# Supplementary Note: Binder side chains at a leucine-rich helical face of a bacterial DJ-1/PfpI family protein

The target is a bacterial protein of the DJ-1/PfpI family. The site considered here poses a familiar chemical problem. Much of it is an oily helical surface of leucine, alanine and proline, which offers a binder little to hold except shape and greasy contact. Scattered around it are groups with more specific demands: a histidine, two tryptophans and a few acidic side chains. A binder has to cover the oily part closely and still satisfy the polar groups at its edges.

Every structure and every outcome below is computed; none comes from a laboratory measurement.

Target sequence: GNPGPTSTLVADCVQARPEDYDALLIPGGRAPEYRGRNGQVLALVRDFDAARKPVAAVCHGAQLLAAAGVLQGRACSAYPACAPEVRLAGGEYVDLPPDQAHVDGHLVTAPAWPAHPAWLARFLEALGTRISH

Starting binder sequence: MRIFVWYAERGKYSFLFIYDEDAGVLRVFPYRGASVEDLAREITRYVLERGRPPVEIEALNPRYRPVVERIRRRYEELLAEALQ

Folding the sequences together gives this model.
Amino acid sequence: GNPGPTSTLVADCVQARPEDYDALLIPGGRAPEYRGRNGQVLALVRDFDAARKPVAAVCHGAQLLAAAGVLQGRACSAYPACAPEVRLAGGEYVDLPPDQAHVDGHLVTAPAWPAHPAWLARFLEALGTRISH
Amino acid sequence: MRIFVWYAERGKYSFLFIYDEDAGVLRVFPYRGASVEDLAREITRYVLERGRPPVEIEALNPRYRPVVERIRRRYEELLAEALQ
Repeated sequence: GNPGPTSTLVADCVQARPEDYDALLIPGGRAPEYRGRNGQVLALVRDFDAARKPVAAVCHGAQLLAAAGVLQGRACSAYPACAPEVRLAGGEYVDLPPDQAHVDGHLVTAPAWPAHPAWLARFLEALGTRISH
Repeated sequence: MRIFVWYAERGKYSFLFIYDEDAGVLRVFPYRGASVEDLAREITRYVLERGRPPVEIEALNPRYRPVVERIRRRYEELLAEALQ
């Protein structure tokens, strides 16, 4: 028999509570820009980060991390055009090939959709550690 | 609308990462001891519940490609049977 689904990952965070989820996954695309202006979404990002739960962002998803103020002193990959925003938020932009991901603690970031496999693999490692504890 | 499915293994678990492009939602399904048949059935159920959108089933790492090919083939058989 298979276990049922684990905790739902949050990709649309308006009513999500951190205690209900194991990790936060922030996809790319245009949605992250408008999410960065939603105070509830920013608070959710901060709560997951403070709880040291895995937070994963790809492509433009890093804009949400920057807006939430969780990048100070941390390395972050992102869509290359987002590099100035990462730096302005106090982060170190990591310039990666488009198919690679970067890990800084519980933060898992990647520049583009070709990195999905690497990004999810690193995310799974972080999530697996969380589940094992 | 497309559904992306990535397969991976870690420890005792097999994982399906199912990304619904339109909803922007990634769901993580861990399984212990699941067979190719079990995983293919889970994907089929998921797809049928959502109106049979196009599905891409991929290995998260090239090492899983042989097992993913078996899952995909079985999924295609199950989907065809369900549509009879």

The binder is a miniprotein of 84 residues. In its starting model, strand 1 places Trp6 on the target's His116 and Leu120, and Arg10 on the target's Leu124 and Glu125. On strand 2, Phe15 and Phe17 cover target Leu124, and Phe17 also reaches Leu120. On strand 3, Leu26, Val28 and Pro30 touch target Leu25, Leu9 and Thr6. Loop residue Leu60 rests on target Pro117, Leu120 and Ala121. Each step below changes two binder residues in the working design, the best one found so far.

## Step 1: F15M+L60V

The first change shortens two oily side chains. Phe15, on strand 2, touches target Leu124, and Leu60, in a loop, touches target Pro117, Leu120 and Ala121. Methionine replaces the aromatic ring, and valine trims the leucine.

The predicted effect is negative, and the working design stays as it was. The model does not settle on a placement for this variant, so there are no new contacts to compare. Valine's smaller size may leave the loop contact underfilled, but the two changes cannot be separated.

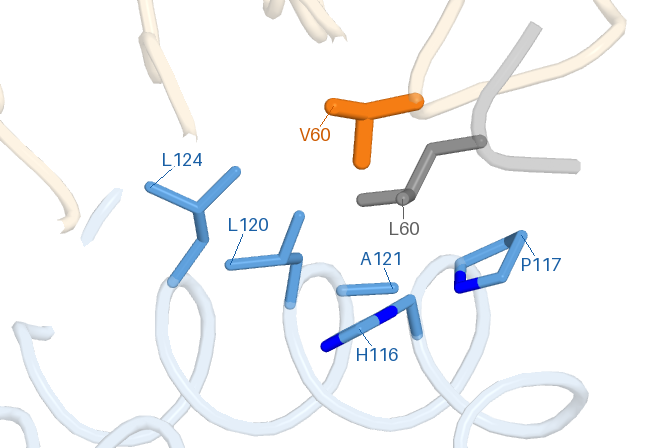
Close-up of L60V, with the old side chain in gray, the new one in orange and target residues His116, Pro117, Leu120, Ala121 and Leu124 in blue. Each close-up shows one of several predicted models, with close polar atoms joined by dashes; the text follows the consensus of the predictions, so the two can differ.

## Step 2: E9Q+F15T

Glu9, on strand 1, has no steady contact with the target, and glutamine removes its charge. Phe15 again gives up its place on target Leu124, this time to threonine, which is small and partly polar.

This variant is less likely to bind, by the model, and it is set aside. Its pose is too uncertain to read contacts from. Threonine offers less oily surface to a leucine than phenylalanine does, which is a plausible reason for the loss, though E9Q could also contribute.

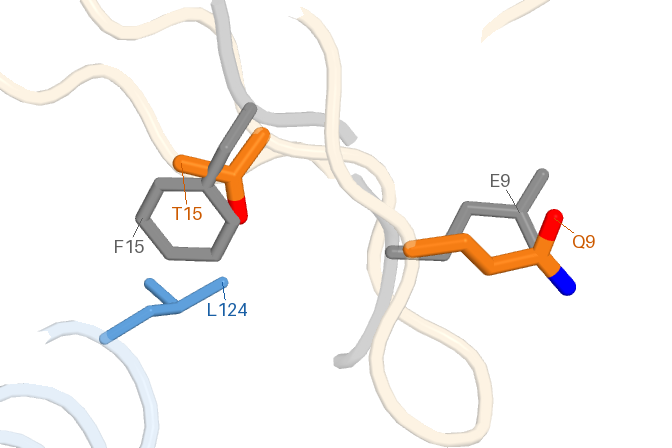
Close-up of F15T and E9Q, with target residue Leu124.

## Step 3: F15E+L60A

Both positions from the first step change again. Glutamate brings a negative charge to position 15, opposite target Leu124. Alanine cuts Leu60 back to a stub beside target Pro117, Leu120 and Ala121.

The result is a poorer predicted binder, and the working design is kept. No dependable arrangement emerges for the variant. A charged group facing leucine, together with a lost oily side chain, would be expected to weaken this surface, but the pair does not show which matters more.

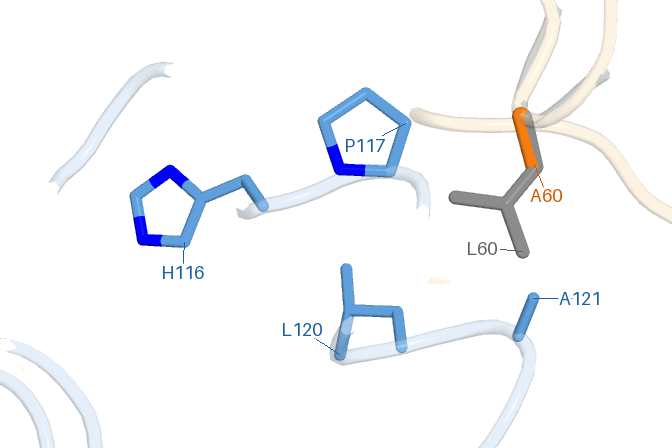
Close-up of L60A, the variant laid onto the earlier design's pose, with target residues His116, Pro117, Leu120 and Ala121.

## Step 4: V25A+L60F

Val25, on strand 3, makes no steady contact with the target and becomes alanine. Leu60, still on target Pro117, Leu120 and Ala121, becomes the larger, aromatic phenylalanine.

The predicted effect is negative here too, and neither change is carried forward. The variant's position on the target is unresolved. Phenylalanine is just as oily as leucine, so greasiness alone does not explain the result. Its bulk may not suit the space, or the change at Val25 may be to blame.

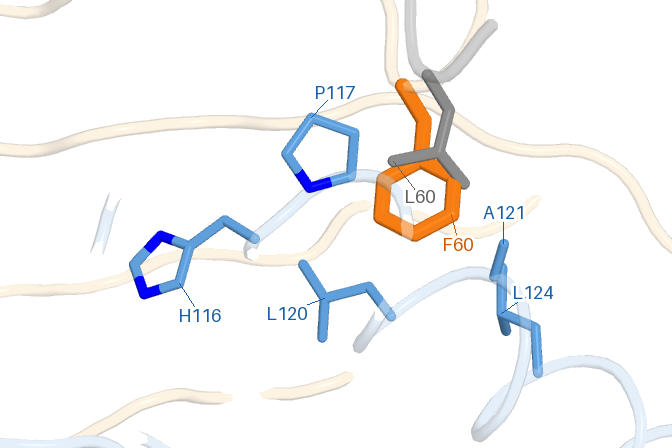
Close-up of L60F, with target residues His116, Pro117, Leu120, Ala121 and Leu124.

## Step 5: W6Y+R10L

Two strand 1 residues change. Trp6 touches target His116 and Leu120, and tyrosine keeps an aromatic ring there while adding a hydroxyl. Arg10 lies on target Leu124 and Glu125, and leucine exchanges its positive charge for a compact oily group.

This is a far better predicted binder, and it becomes the working design. The binder shifts on the target. Tyr6 now hydrogen-bonds to target His116 and touches Pro117 as well as His116 and Leu120. Leu10 meets target Leu127 and Gly128, while Leu60 loses Ala121. An uncharged leucine probably suits this oily stretch better than arginine, but the gain belongs to the pair.

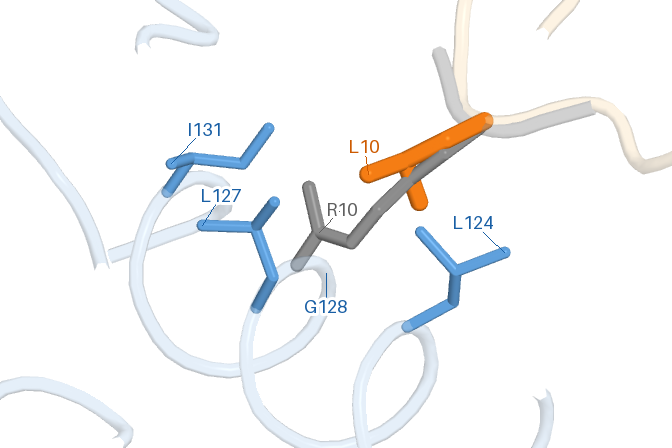
Close-up of R10L, the old binder laid onto the new pose, with target residues Leu124, Leu127, Gly128 and Ile131.

## Step 6: F15W+L60E

Phe15, on target Leu124, becomes tryptophan, a larger aromatic. Leu60, now on target Pro117 and Leu120, becomes glutamate, which is negatively charged.

By the model, this variant is much less likely to bind, and the working design does not change. The prediction gives no reliable placement. A charge set against proline and leucine gains nothing obvious in return, which may explain part of the loss; the effect of the larger ring remains unknown.

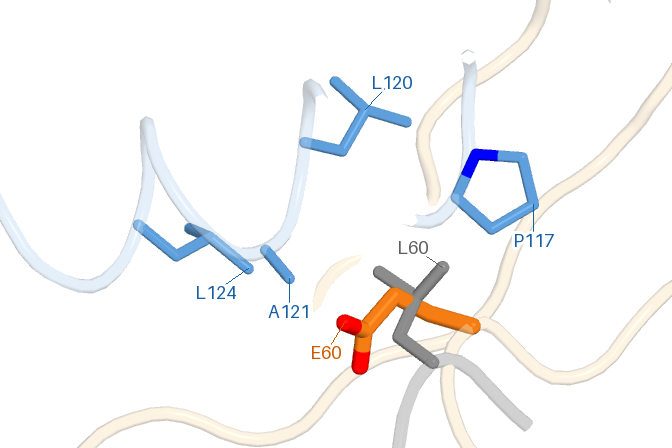
Close-up of L60E, with target residues Pro117, Leu120, Ala121 and Leu124.

## Step 7: A8L+E76R

Ala8, on strand 1, only grazes target Leu124, and leucine would put more oily bulk there. Glu76, on helix 2, has no steady contact with the target, and arginine reverses its charge.

The predicted effect is strongly negative, so both changes are dropped. Where the binder would sit is unclear. Position 8 may have too little room for a larger side chain, but the contacts do not establish this, nor do they rule out the charge reversal.

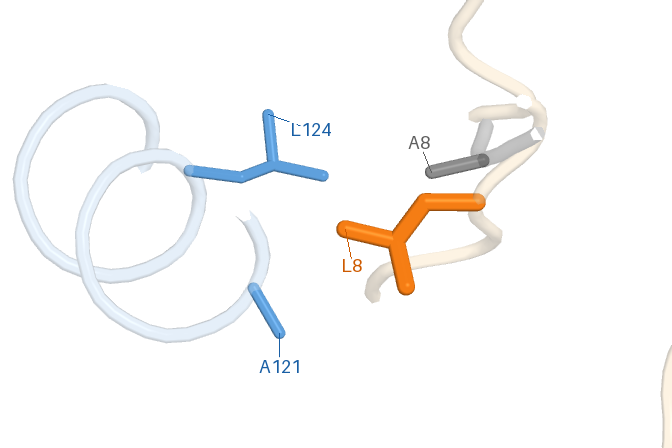
Close-up of A8L, with target residues Ala121 and Leu124.

## Step 8: Y6R+L26M

Tyr6 hydrogen-bonds to target His116 and also covers Pro117 and Leu120; arginine replaces it. Leu26, on strand 3, rests on target Trp119 and becomes methionine, which is longer and more flexible.

The variant is a far poorer predicted binder, and the working design stands. Arg6 makes no steady contact with the target. Met26 actually reaches more of it, touching Leu25, Trp119 and Leu120. Phe15 gains Leu127 and Tyr31 gains Pro5, but Phe4 loses Trp113. The likeliest reason is the loss of tyrosine's combined polar and aromatic contacts, which the added contacts do not offset.

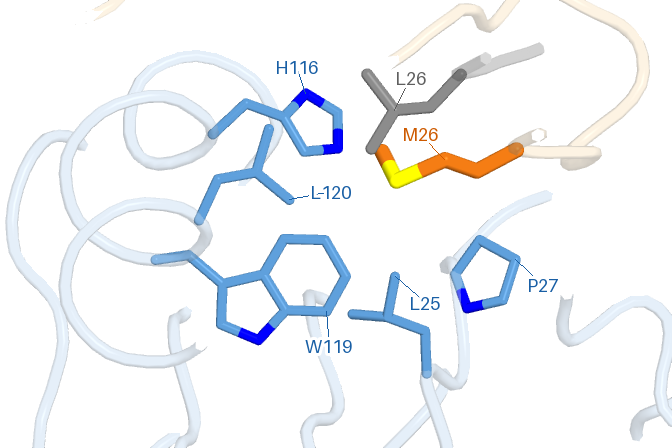
Close-up of L26M, with target residues Leu25, Pro27, His116, Trp119 and Leu120.

## Step 9: F4H+Y13R

Phe4, on strand 1, lies against target Trp113, and histidine substitutes a smaller, more polar aromatic ring. Tyr13, on strand 2, has no steady contact with the target and becomes arginine.

The predicted effect is positive, and both changes enter the working design. His4 keeps the contact with target Trp113, as an aromatic ring plausibly can. Arg13 still has no steady partner. The pose shifts, and binder Glu21 now also touches Trp113. The contacts do not show which change brings the improvement.

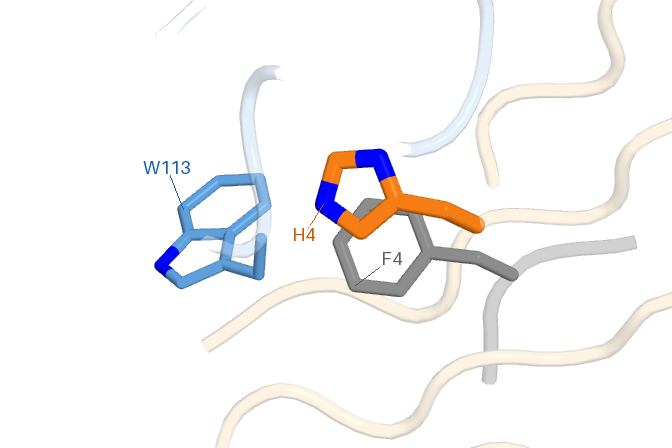
Close-up of F4H, with target residue Trp113.

## Step 10: F29W+L60K

Phe29, on strand 3, makes no steady contact with the target and becomes tryptophan. Leu60, on target Pro117 and Leu120, becomes lysine, which is long and positively charged.

The model rates this variant much less likely to bind, and it is not kept. Its pose is not trustworthy enough to interpret. Lysine's charge is a poor match for an oily proline and leucine, which is one likely reason, though F29W may also do harm.

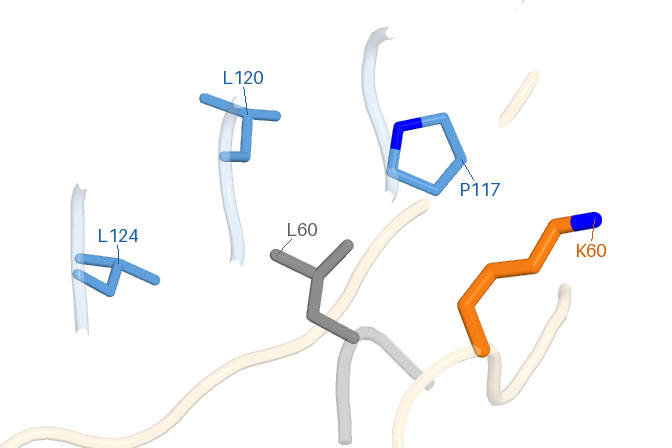
Close-up of L60K, the variant laid onto the earlier design's pose, with target residues Pro117, Leu120 and Leu124.

## Step 11: Y6F+R27M

Phenylalanine at position 6 keeps the ring of Tyr6 but removes the hydroxyl, in a spot where tyrosine hydrogen-bonds to target His116 and touches His116, Pro117 and Leu120. Arg27, on strand 3, only brushes target Pro5 and Thr6, and it becomes methionine.

The predicted effect is negative and large, and the working design is retained. Phe6 still touches all three residues, but the hydrogen bond is gone. Met27 has no steady contact, Glu21 loses target Trp113, and Leu26 loses target His116. The missing hydroxyl is a reasonable suspect, although R27M remains a possible contributor.

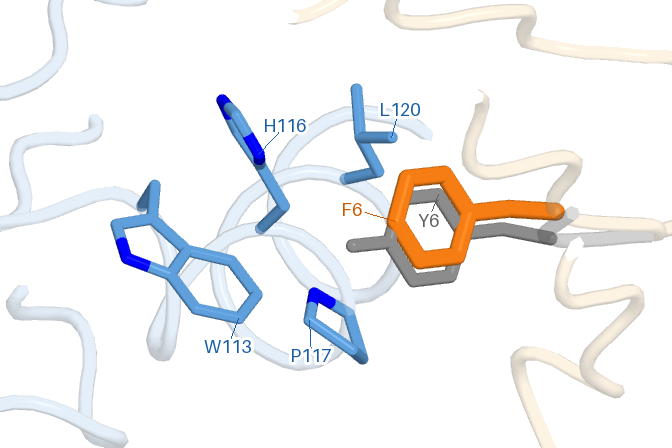
Close-up of Y6F, with target residues Trp113, His116, Pro117 and Leu120.

## Step 12: V28L+P30L

Two strand 3 residues at the edge of the interface become leucine. Val28 lightly touches target Leu25, and Pro30 lightly touches target Pro3.

The predicted effect is roughly neutral, and the working design remains unchanged. Leu28 now rests on target Leu9, Leu30 grazes Gly4 and Pro5, and binder Leu10 gains Ile131. These swaps exchange one oily side chain for another, which may be why little changes overall.

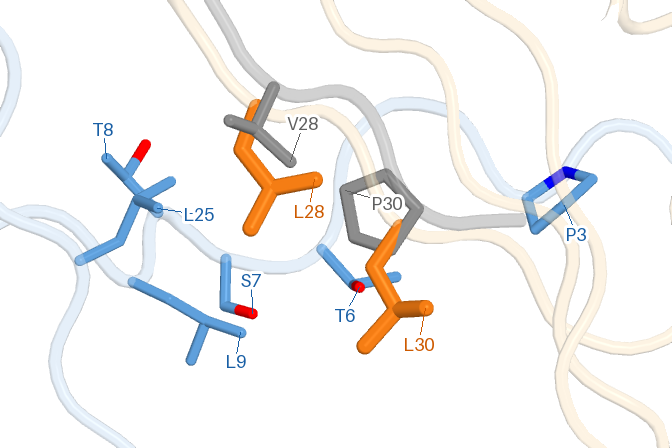
Close-up of V28L and P30L, with target residues Pro3, Thr6, Ser7, Thr8, Leu9 and Leu25.

## Step 13: H4I+L10D

His4, on target Trp113, becomes isoleucine, which is oily but not aromatic. Leu10, on target Leu127, becomes aspartate, which is short and negatively charged.

This is a far poorer predicted binder, and neither change is adopted. Ile4 still touches Trp113, but Asp10 only skims Leu124 and Gly128. The pose shifts, Glu21 loses Trp113, and Leu26 loses His116. Putting a charge on an oily patch is the more likely cause, though the pair leaves room for doubt.

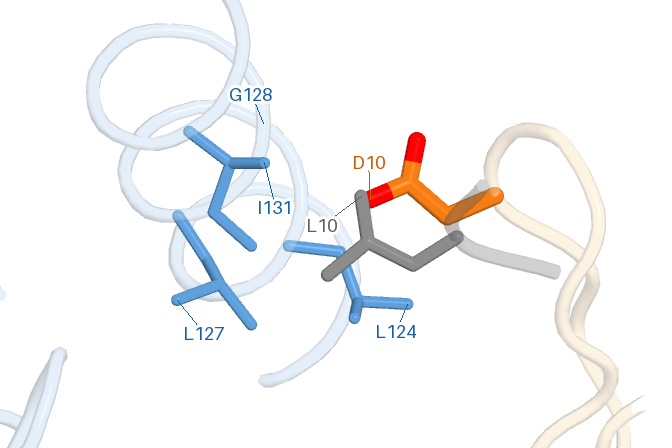
Close-up of L10D, with target residues Leu124, Leu127, Gly128 and Ile131.

## Step 14: H4N+R13K

His4, again on target Trp113, becomes asparagine, which is polar and has no ring. Arg13, without a steady contact, becomes lysine and keeps its positive charge.

The variant is less likely to bind, by the model, so the working design keeps His4 and Arg13. Asn4 no longer touches Trp113, and Lys13 finds no steady contact either. Glu21 and Leu26 lose target Trp113 and His116, respectively. Losing the aromatic ring at position 4 fits this result, but R13K cannot be excluded.

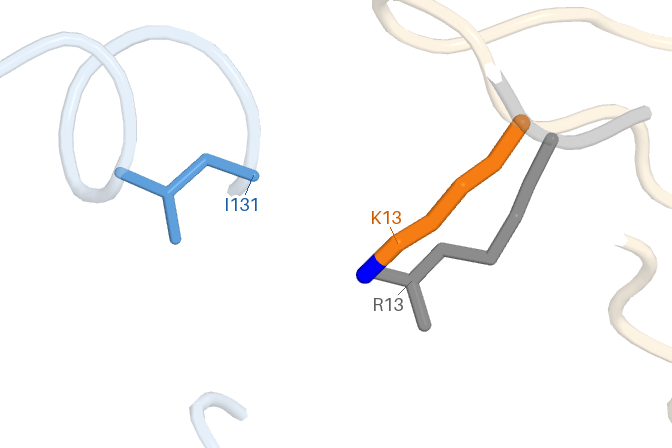
Close-up of R13K, with target residue Ile131.

## Step 15: E58M+Y64A

Glu58, on strand 4, barely meets target Pro117, and methionine replaces its charge with a flexible oily chain. Tyr64, on helix 2, has no steady contact with the target and becomes alanine.

The predicted effect is positive, and both changes join the working design. Met58 now rests firmly on Pro117, while Ala64 stays clear of the target. The pose shifts as well. An oily side chain is a more natural partner for proline than a charged one, though Y64A may share in the gain.

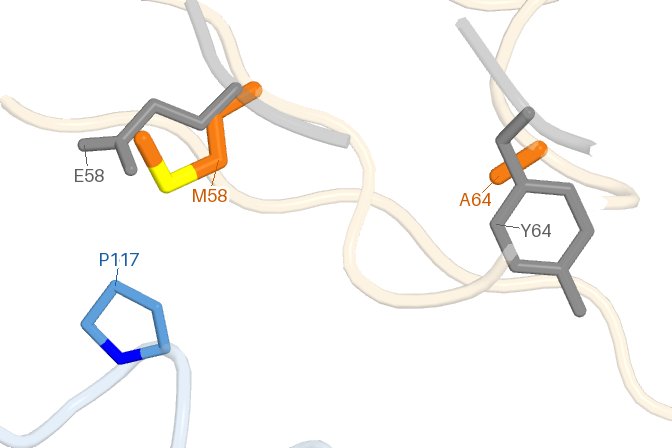
Close-up of E58M and Y64A, with target residue Pro117.

## Step 16: Y6I+F17A

Isoleucine replaces Tyr6, removing both the ring and the hydroxyl that engage target His116, Pro117 and Leu120. Alanine replaces Phe17, a strand 2 residue lying on target Leu120 and Leu124.

The predicted effect is strongly negative, and the working design is kept. The model finds no settled pose. Two aromatic contacts are removed at once, a likely reason for the loss, but their separate shares cannot be told.

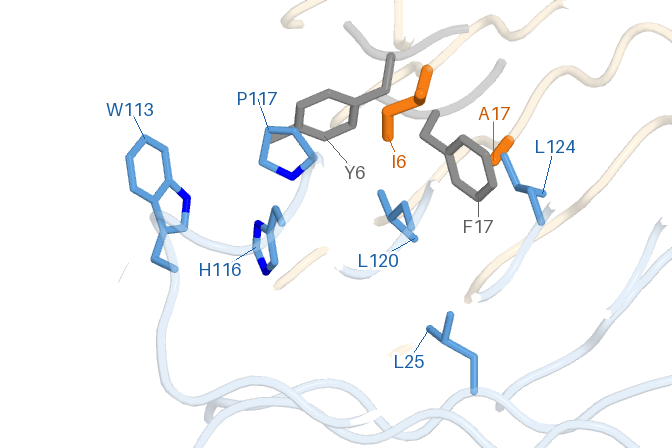
Close-up of Y6I and F17A, with target residues Leu25, Trp113, His116, Pro117, Leu120 and Leu124.

## The best design and what this target wants

The best design overall is the one reached at step 15. It carries F4H, W6Y, R10L, Y13R, E58M and Y64A, and it is a far better predicted binder than the start.

Final binder sequence: MRIHVYYAELGKRSFLFIYDEDAGVLRVFPYRGASVEDLAREITRYVLERGRPPVEIMALNPRARPVVERIRRRYEELLAEALQ

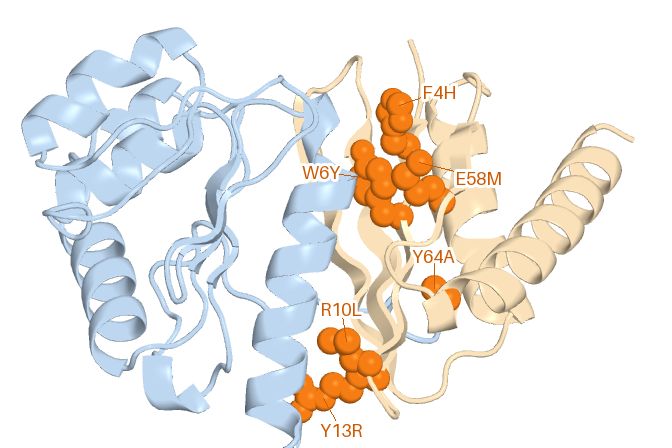
The whole final complex, with the target in pale blue, the binder in pale orange and the side chains that differ from the start shown as orange spheres.

The predictions favor an oily core with a few well-placed polar groups. At position 6, tyrosine is the preferred residue, joining a hydrogen bond to target His116 with contact on Pro117 and Leu120. Arginine, phenylalanine and isoleucine all fare far worse there, each alongside a second change. Position 10 favors leucine, which lies on target Leu127 and Gly128; the versions with charged arginine or aspartate are poorer.

Phe15 and Phe17 cover target Leu124, with Phe15 also on Leu9 and Phe17 on Leu120. Every replacement tried at 15 accompanies a loss, while 17 is tested only once, together with Tyr6. Leu60 covers Pro117 and Leu120, and smaller, larger and charged substitutes all appear in poorer variants. Leucine therefore looks like the safest choice, though no trial isolates it.

At the edges, an aromatic residue at position 4 suits target Trp113, and methionine at 58 suits Pro117. In the final model, Arg13 forms a salt bridge with target Asp22 and touches Ile131, so a positive charge there is reasonable but not proven essential. Positions 28 and 30 tolerate a change between oily residues.

What the predictions advise against is placing charge over the leucine and proline surface, giving up the hydroxyl at position 6, or adding bulk at position 8. The last of these rests on a single paired trial and is the least certain.